# Mutational analysis of a minibinder against holo-[acyl-carrier-protein] synthase

The target was holo-[acyl-carrier-protein] synthase from Nocardiaceae.

Target sequence: MTVRRGNVATPRIGCDVVTVADVARSIDLFGDRYLRRIFTPHELSVCTGAARTQRLAARFAAKEAVMKVLRPRDEAIPWRSIEIRREPWGGCSVQLDGNAAARASDEQLTDFQVSLSHEPEYALATVAATRTAVTEREQA

Starting binder sequence: MFSHSLERQLQIMVAVLFPEDDEDVDIDAVVKGFSPDDKEKARKFLLVLREGAKEKNYKKKIKENFSEEEAEEAIQIIQQNAGENLKNQ

Predicted complex (target, then binder):
């Protein structure tokens, strides 16, 4: 009779919605002070064109959704420690560093997935990650 | 209790306006686009925080100007989003 450690995987989900006009107003008032505080250079480089503000708003929503998955206690998690990257296949991926990555590790969270959507008025993001908890089971 | 929309906007404003102490900004211009319900509370928050940052006593100023529940929430927003000099007052 041996005791074997097993893993149980459960999803963690976060979502968020952002008013595009609020992002537009922050850009109008503060320009680069706002943009560089919230977004990474990669995010700024891929959010272009007529839908630039909608794309930025969607990434802000995604960062907020990631924070809901991370469930930080009292530590600050900078928005820039969560990067929403555009992928060649047309979607996005989540890259964490610094405090966000540390929190994900503490919470045993892996396999972050994100989906974005936007319209002129609102942007939406959903995030899922896998939380792995260790269990003990006896094996016959 | 701050609404979710107000809380989010205050988090951004603290992060953008208070990376350091002693920033003079036109607070009325900043809050102009806020909803009517949120505008006066946001204005009060930013004015009290600016005064407290200059005097290096923002927690006291917040506690004096908001209910106990709102003051706790306000201080948490500041601690999570402001620059290190302000957070450590």
């Amino acid at each position: 009779m041996t005791v074997r450690r097993g893993n149980v995987a459960t999803p963690r989900i976060g979502c968020d919605v952002v008013t595009v006009a609020d992002v537009a107003r922050s850009i109008d008032l503060f320009g680069d002070r706002y943009l560089r505080r919230i977004f990474t250079p990669h995010e700024l480089s891929v959010c272009t064109g007529a839908a630039r503000t909608q794309r930025l708003a969607a990434r802000f929503a995604a960062k907020e959704a990631v924070m809901k998955v991370l469930r930080p206690r009292d530590e600050a998690i900078p928005w820039r420690s969560i990067e929403i990257r555009r992928e060649p296949w047309g979607g996005c991926s989540v890259q964490l560093d610094g405090n966000a990555a540390a929190r994900a590790s503490d919470e045993q969270l892996t396999d972050f997935q994100v989906s974005l959507s936007h319209e002129p008025e609102y942007a939406l993001a959903t995030v899922a990650a896998t939380r792995t908890a260790v269990t003990e089971r006896e094996q016959a | 209790m701050f609404s979710h929309s107000l809380e989010r906007q205050l988090q951004i404003m603290v992060a953008v306006l208070f990376p350091e102490d002693d920033e003079d900004v036109d607070i009325d211009a900043v809050v102009k686009g806020f909803s009517p319900d949120d505008k006066e509370k946001a204005r009060k928050f930013l004015l009290v925080l600016r005064e407290g940052a200059k005097e290096k006593n923002y927690k006291k100023k917040i506690k004096e100007n908001f209910s106990e529940e709102e003051a706790e929430e306000a201080i948490q927003i500041i601690q999570q989003n402001a620059g290190e000099n302000l957070k450590n007052q």

All structures and outcomes were computed rather than measured, so each verdict on binding is a prediction from a modelled interface.

## Binder helices 1 and 2 around target F30

The mutant L17E+K32Y+G33W+Q80L was predicted to weaken binding greatly relative to the starting design. Binder L17 had rested against target F30, while G33 and Q80 had only grazed the target and K32 had made no lasting contact. The mutant could not be placed reliably. A carboxylate is a poor partner for an aromatic face, which made L17E a plausible but unproven cause.

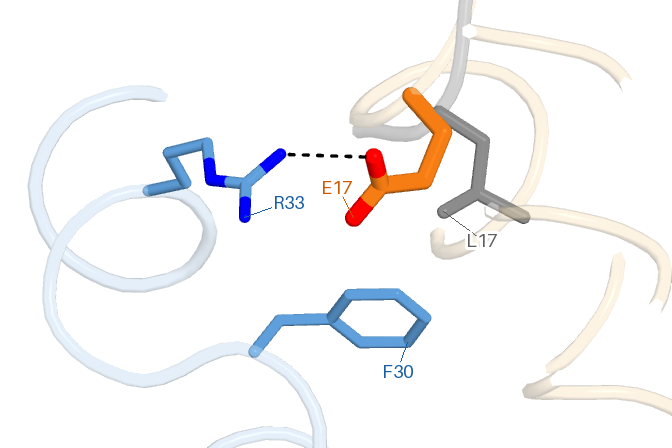
The L17E site is shown with target F30 and R33, with the old side chain in gray, the new one in orange and target residues in blue. Only one of the repeated predictions is pictured each time, with dashes for its possible hydrogen bonds; the text counts only contacts that most of the models share.

M13L+L17E+V30D was also predicted to be severely damaging. All three original binder residues had lain against target F30, and no dependable binding mode emerged without them. Bringing acidic side chains to this ring probably disrupted a hydrophobic cluster.

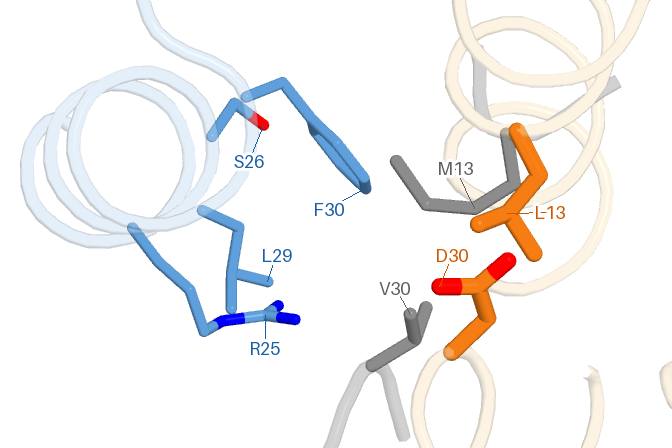
V30D and M13L are shown near target R25, S26, L29 and F30.

A large impairment of binding was predicted for V16T+V30S+G33N+Q80E. Binder V16 had packed against target F30 and Y34, and V30 against F30, whereas the other two positions had been marginal. The mutant's placement was too uncertain to assign contacts, but exchanging both valines for hydroxyl-bearing residues may have deprived the aromatic patch of nonpolar cover.

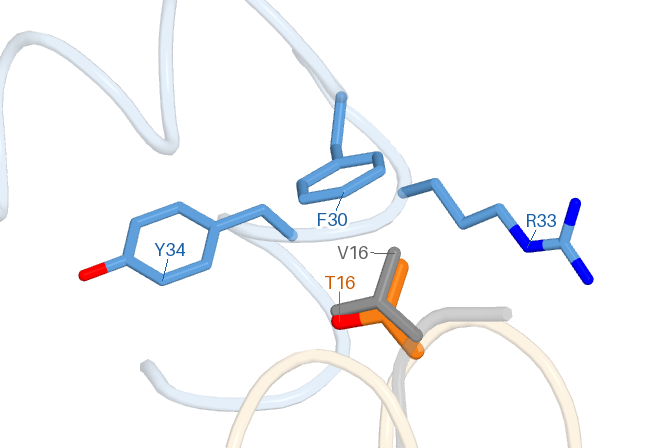
V16T is shown with target F30, R33 and Y34.

## Binder helices 1 and 5 near target E64 and W79

Q79L was predicted to be tolerated, leaving binding about the same. Neither glutamine nor leucine at this helix 5 position held a contact with the target, consistent with the neutral result. The starting design remained the running best.

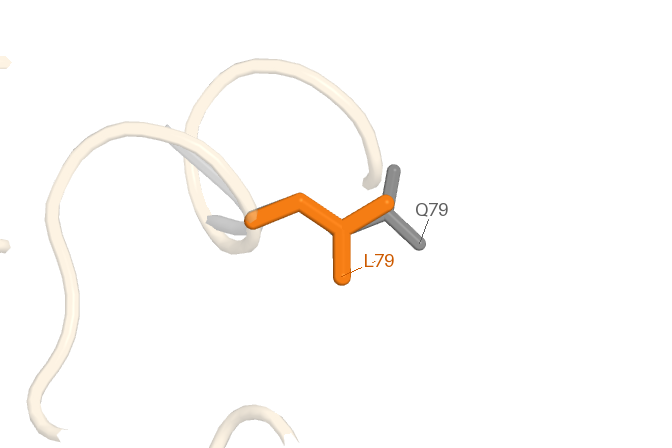
Q79L is shown with no target residue close enough to be drawn.

Q11R+A15G+Q80K was predicted to strengthen binding and became the running best. Where binder Q11 had only brushed target W79, R11 packed against it and formed a salt bridge with target E64. Binder K80, replacing a loosely engaged glutamine, lay against target M67 and made a main-chain hydrogen bond with target I77, and binder N81 gained contacts with I77 and W79. G15 gave up alanine's packing on target R37 and W79 but kept its backbone bond to R37. Long side chains with aliphatic stems seemed to suit this region, although the gain could not be assigned to any one mutation.

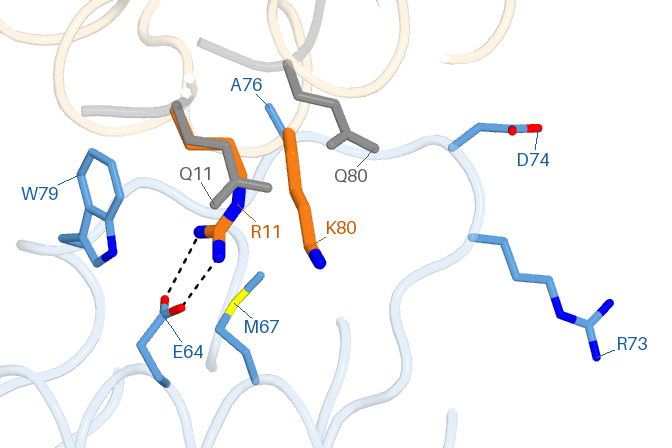
Q80K and Q11R are shown among target E64, M67, R73, D74, A76 and W79.

On this new background, R8S+R11A+V25A was predicted to be very harmful. Binder R8 had formed salt bridges with target D16 and E64, bonded to the backbone of V17 and packed against F60; serine offered only a hydrogen bond to E64. Binder A11 lost the arginine's bridge to E64 and most of its contact with W79, while position 25 had been peripheral. Leaving the target's acidic patch without positive partners was the likeliest explanation.

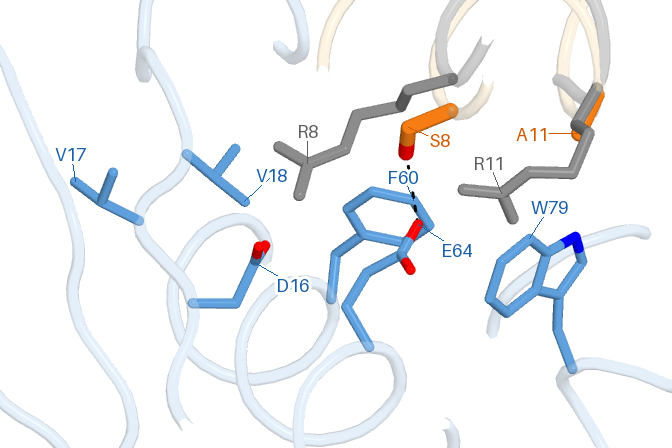
R8S and R11A are shown with target D16, V17, V18, F60, E64 and W79.

H4Q+I12V+E20D+E23D was predicted to be advantageous, and all four mutations were carried into the running best. The smaller V12 stayed against target Y34 and F60 but no longer reached W79, and binder Q4, D20 and D23 had no persistent partners. A backbone hydrogen bond to target R37 moved from binder G15 to V16, and binder L17 gained one to target R33. Helix 1 may have settled differently, but the contacts did not clearly explain the gain.

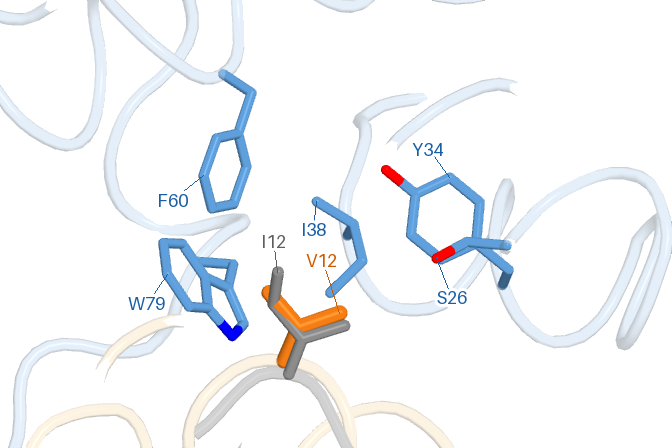
I12V is shown with target S26, Y34, I38, F60 and W79.

V12T+N81L+A82N was predicted to impair binding severely. Binder T12 left target Y34 and F60 for W79. L81 lost the asparagine's hold on the target I77 backbone and W79, though N82 took up similar contacts, and binder R8 lost its bridge to target E64. A hydroxyl in the aromatic pocket could have been costly, as could the rearranged contacts of helix 5.

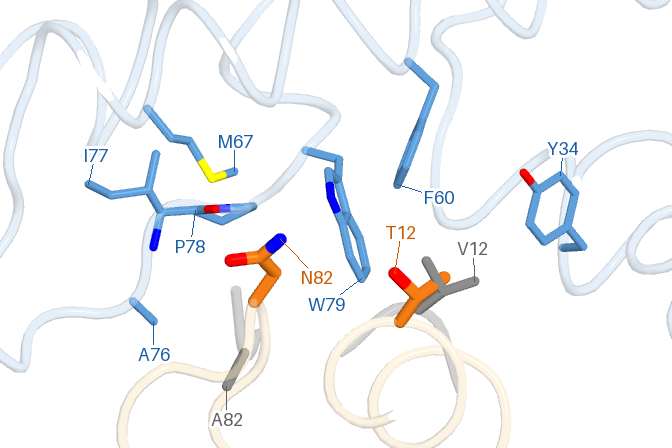
A82N and V12T are shown with target Y34, F60, I77, P78 and W79.

## The target's R33–R37 stretch and the loop beside W79

The single mutation V16Q was predicted to weaken binding. Glutamine still lay against target F30, R33 and Y34 and even added a hydrogen bond to the Y34 backbone. Its binder neighbour L17, however, lost contact with both F30 and R33. The longer, polar side chain probably fitted this site less well than compact valine, at a cost the new bond did not repay.

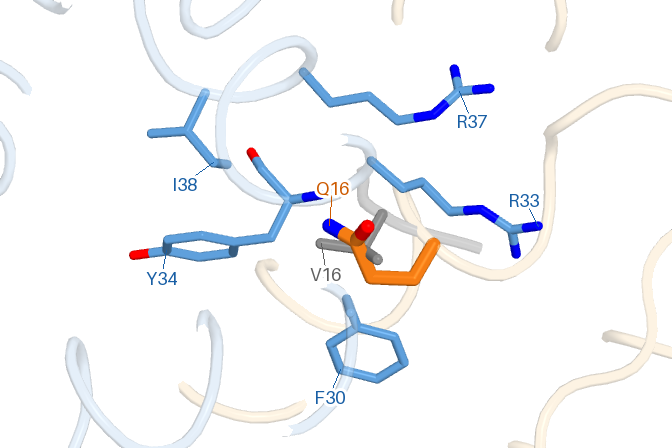
V16Q is shown with target F30, R33, Y34, R37 and I38.

R11Y+V16L+V30F+Q79I was predicted to be highly damaging. No trustworthy complex was obtained, so only the former contacts offered clues. Tyrosine could not reproduce the salt bridge from binder R11 to target E64, and enlarging both valines may have crowded target F30. Greater hydrophobicity alone was evidently not enough.

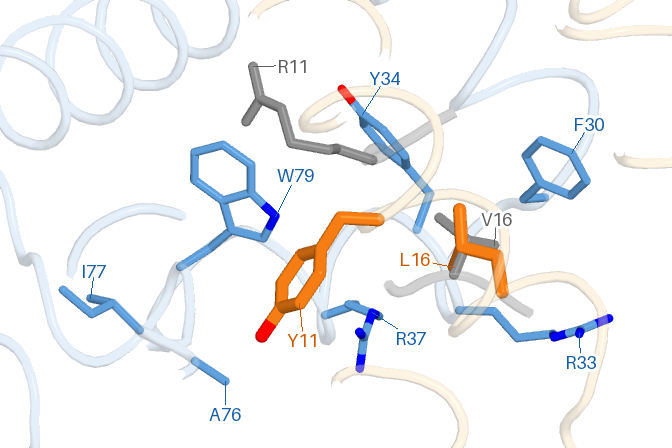
V16L and R11Y are shown with target F30, R33, Y34, R37 and W79.

By itself, N81S was predicted to be harmful. Asparagine had bonded to the backbone of target I77 and leaned on W79, and the shorter serine did neither. Binder K80 also let go of target M67 and I77, suggesting that N81 helped hold this part of helix 5 against the target.

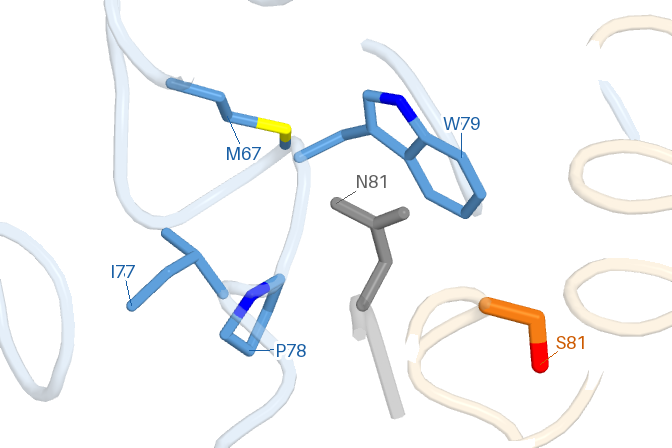
N81S is shown beside target M67, I77, P78 and W79.

For R8Y+Q76V+A82E, the prediction was much weaker binding. Binder Y8 packed against target F60 and E64 but lacked arginine's salt bridges and its bond to the V17 backbone. Binder positions 76 and 82 stayed largely out of contact, while K80 lost target M67 and I77. As with R8S, the result suggested a need for positive charge at position 8, though neither mutation was tested alone.

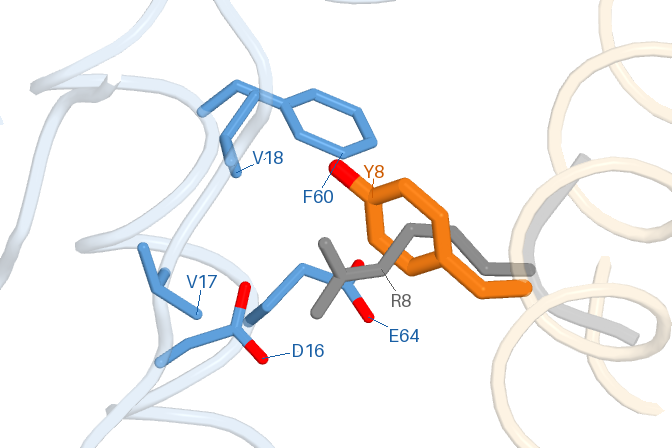
R8Y is shown with target D16, V17, V18, F60 and E64.

R11Q+V16L+K80Q, which restored two starting glutamines, was predicted to impair binding greatly. Binder Q11 still touched target W79 but lost the bridge to E64, and Q80 exchanged target M67 and I77 for a bond to the D74 backbone. Binder L16 extended its packing to target R37, yet L17 lost its bond to R33. The lost ion pair and altered helix 5 contacts plausibly outweighed the extra packing.

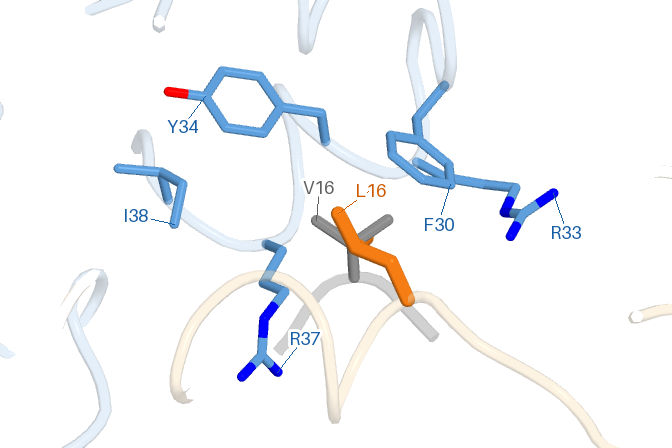
V16L is shown with target F30, R33, Y34, R37 and I38.

G15A+A29F+E70D+K80Q was predicted to be damaging. Binder A15 regained packing against target R37 and W79, F29 met target L29, and D70 stayed out of contact. Against this, Q80 again gave up target M67 and I77, and binder V16, L17 and N81 lost hydrogen bonds. The new packing appeared to come at the expense of existing contacts.

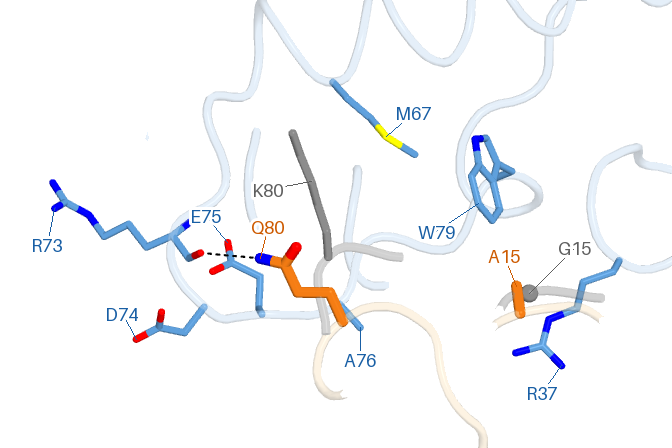
K80Q and G15A are shown with target R37, M67, R73, D74 and W79.

Weaker binding was also predicted for L17M+F18L+D21R+N81S. Binder M17 kept its contact with target F30 but not the backbone bond to R33, and neither L18 nor R21 engaged the target. S81 again failed to hold target I77, and binder R8 lost its bridge to E64. Since N81S had been harmful alone, it could have accounted for much of this result.

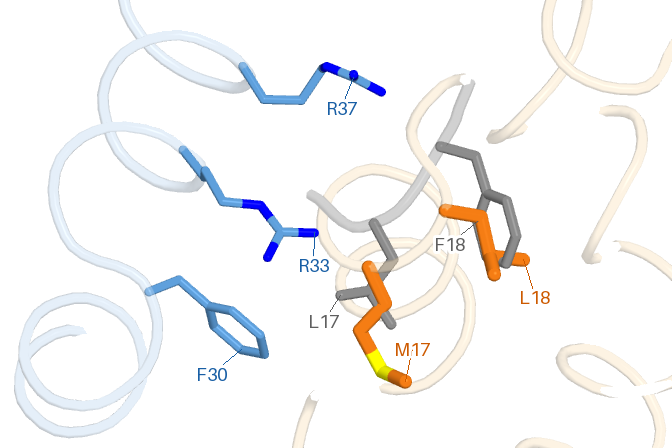
L17M and F18L are shown near target F30, R33 and R37.

G15M+V16Q+K80Q was predicted to be very harmful. Binder M15 spread across target R37, I38 and W79, where glycine had scarcely made contact. Q16 kept valine's packing but not its bond to R37, Q80 moved from target M67 to A76, and binder V30 came away from target F30. V16Q was already unfavourable alone, and either accompanying mutation may have deepened the loss.

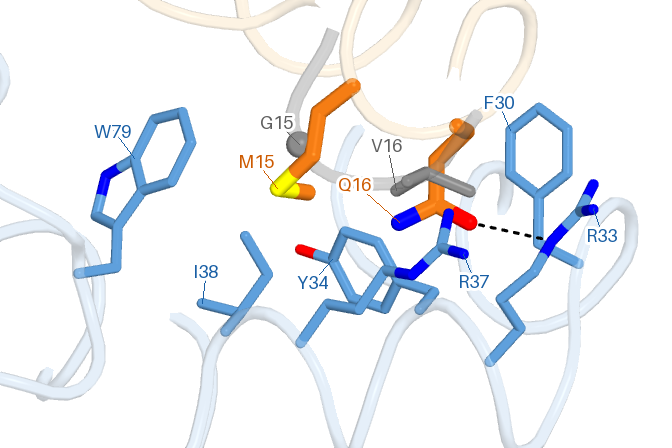
V16Q and G15M are shown with target F30, R33, Y34, R37, I38 and W79.

## Binder helix 5 around positions 79 and 80

K80I was predicted to be harmless, with essentially unchanged binding, and the running best kept its lysine. Isoleucine preserved both the packing against target M67 and the main-chain bond with I77. This implied that lysine contributed through its hydrocarbon stem more than its charge, a role that glutamine had not filled.

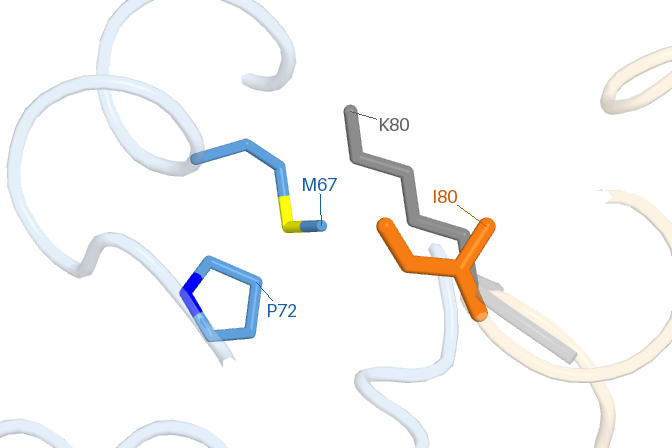
K80I is shown beside target M67 and P72.

D21Y+G33K+Q79R+A82E was predicted to impair binding. Binder R79 formed a salt bridge with target D74 and K33 lay against target R25, while Y21 and E82 made little or no contact. Elsewhere, binder R11 lost its packing on target W79, and A29 its backbone bond to R25. These losses, or repulsion between the new lysine and R25, may have outweighed the added bridge.

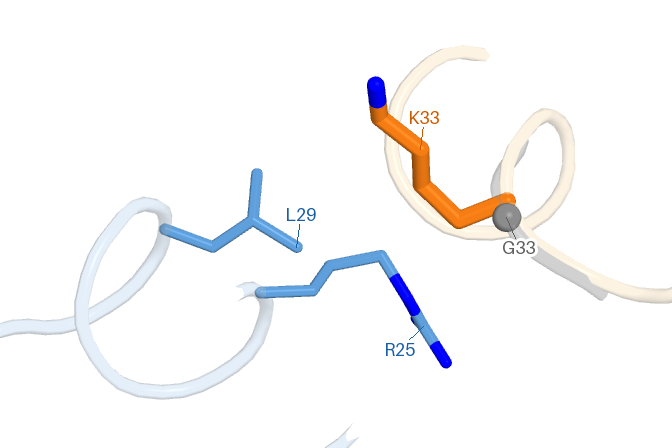
G33K is shown with target R25 and L29.

Q79L, now made on the running best, was predicted to improve binding greatly and was kept. Binder Q79 had only skimmed target A76, whereas L79 packed against target L29 as the binder shifted its position. Binder R11 gained a backbone bond to target W79, V12 packed against W79, and V14 met target A76. In exchange, binder R8 lost its bond to target V17, M13 its contact with F30, and V16 its bond to R37. Because the same mutation had been neutral in the starting design, its benefit apparently depended on earlier mutations that made the shifted arrangement accessible.

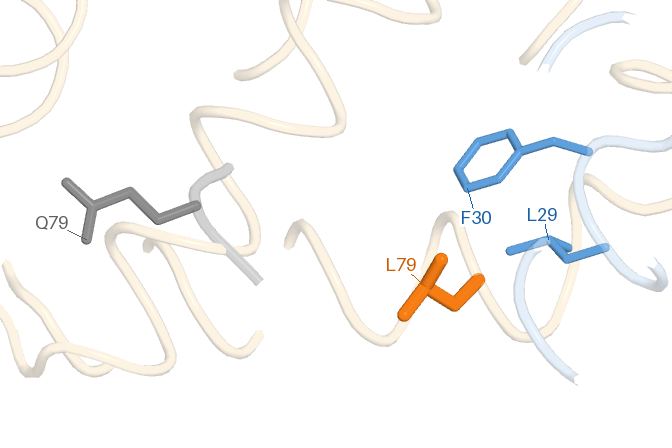
Q79L is shown with target L29 and F30, with the old binder laid onto the new pose.

## The whole interface

The best design overall carried H4Q+Q11R+I12V+A15G+E20D+E23D+Q79L+Q80K. It was predicted to bind far more strongly than the starting design, and its interface was modelled with confidence.

Final binder sequence: MFSQSLERQLRVMVGVLFPDDDDDVDIDAVVKGFSPDDKEKARKFLLVLREGAKEKNYKKKIKENFSEEEAEEAIQIILKNAGENLKNQ

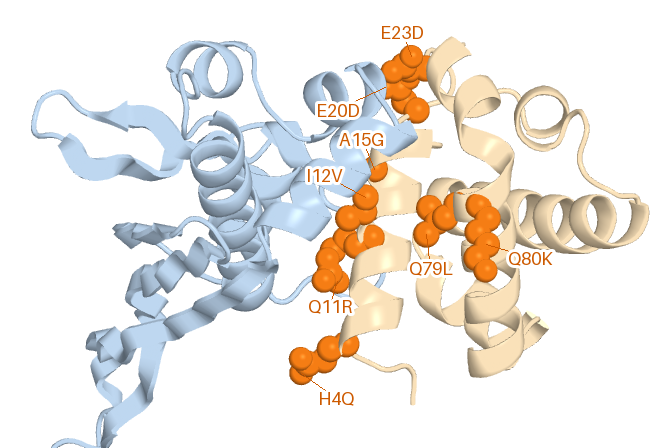
The whole final complex is shown with the target in pale blue, the binder in pale orange and the side chains that differ from the start as orange spheres.

The predictions favoured a binder whose helix 1 served both an acidic and an aromatic patch on the target. Arginines at binder positions 8 and 11 paired with target E64, and R8 also with D16, while packing against target F60, M67 and W79. Compact valines at binder positions 12 and 16, with leucine at 17, covered target F30, Y34 and F60. Glycine sufficed at position 15.

On helix 5, the predictions favoured leucine at position 79, which joined binder L86 against target L29. Before the shift, binder position 80 had suited a side chain with aliphatic surface, and position 81 asparagine over serine, but neither was among the main final contacts. At the rim of the final model, binder D23 paired with target R33, R36 and R37, and binder K56, Y58, K59 and K60 met the target's D74–A76 loop, although these contributions were not tested individually.

The predictions disfavoured mutants that removed either arginine, placed acidic or polar side chains against the aromatic patch, or enlarged V16. Much of that evidence came from combined mutations, but it repeatedly suggested that extra bulk or a new polar contact was not worth unsettling the charge pairing and close nonpolar fit of helix 1.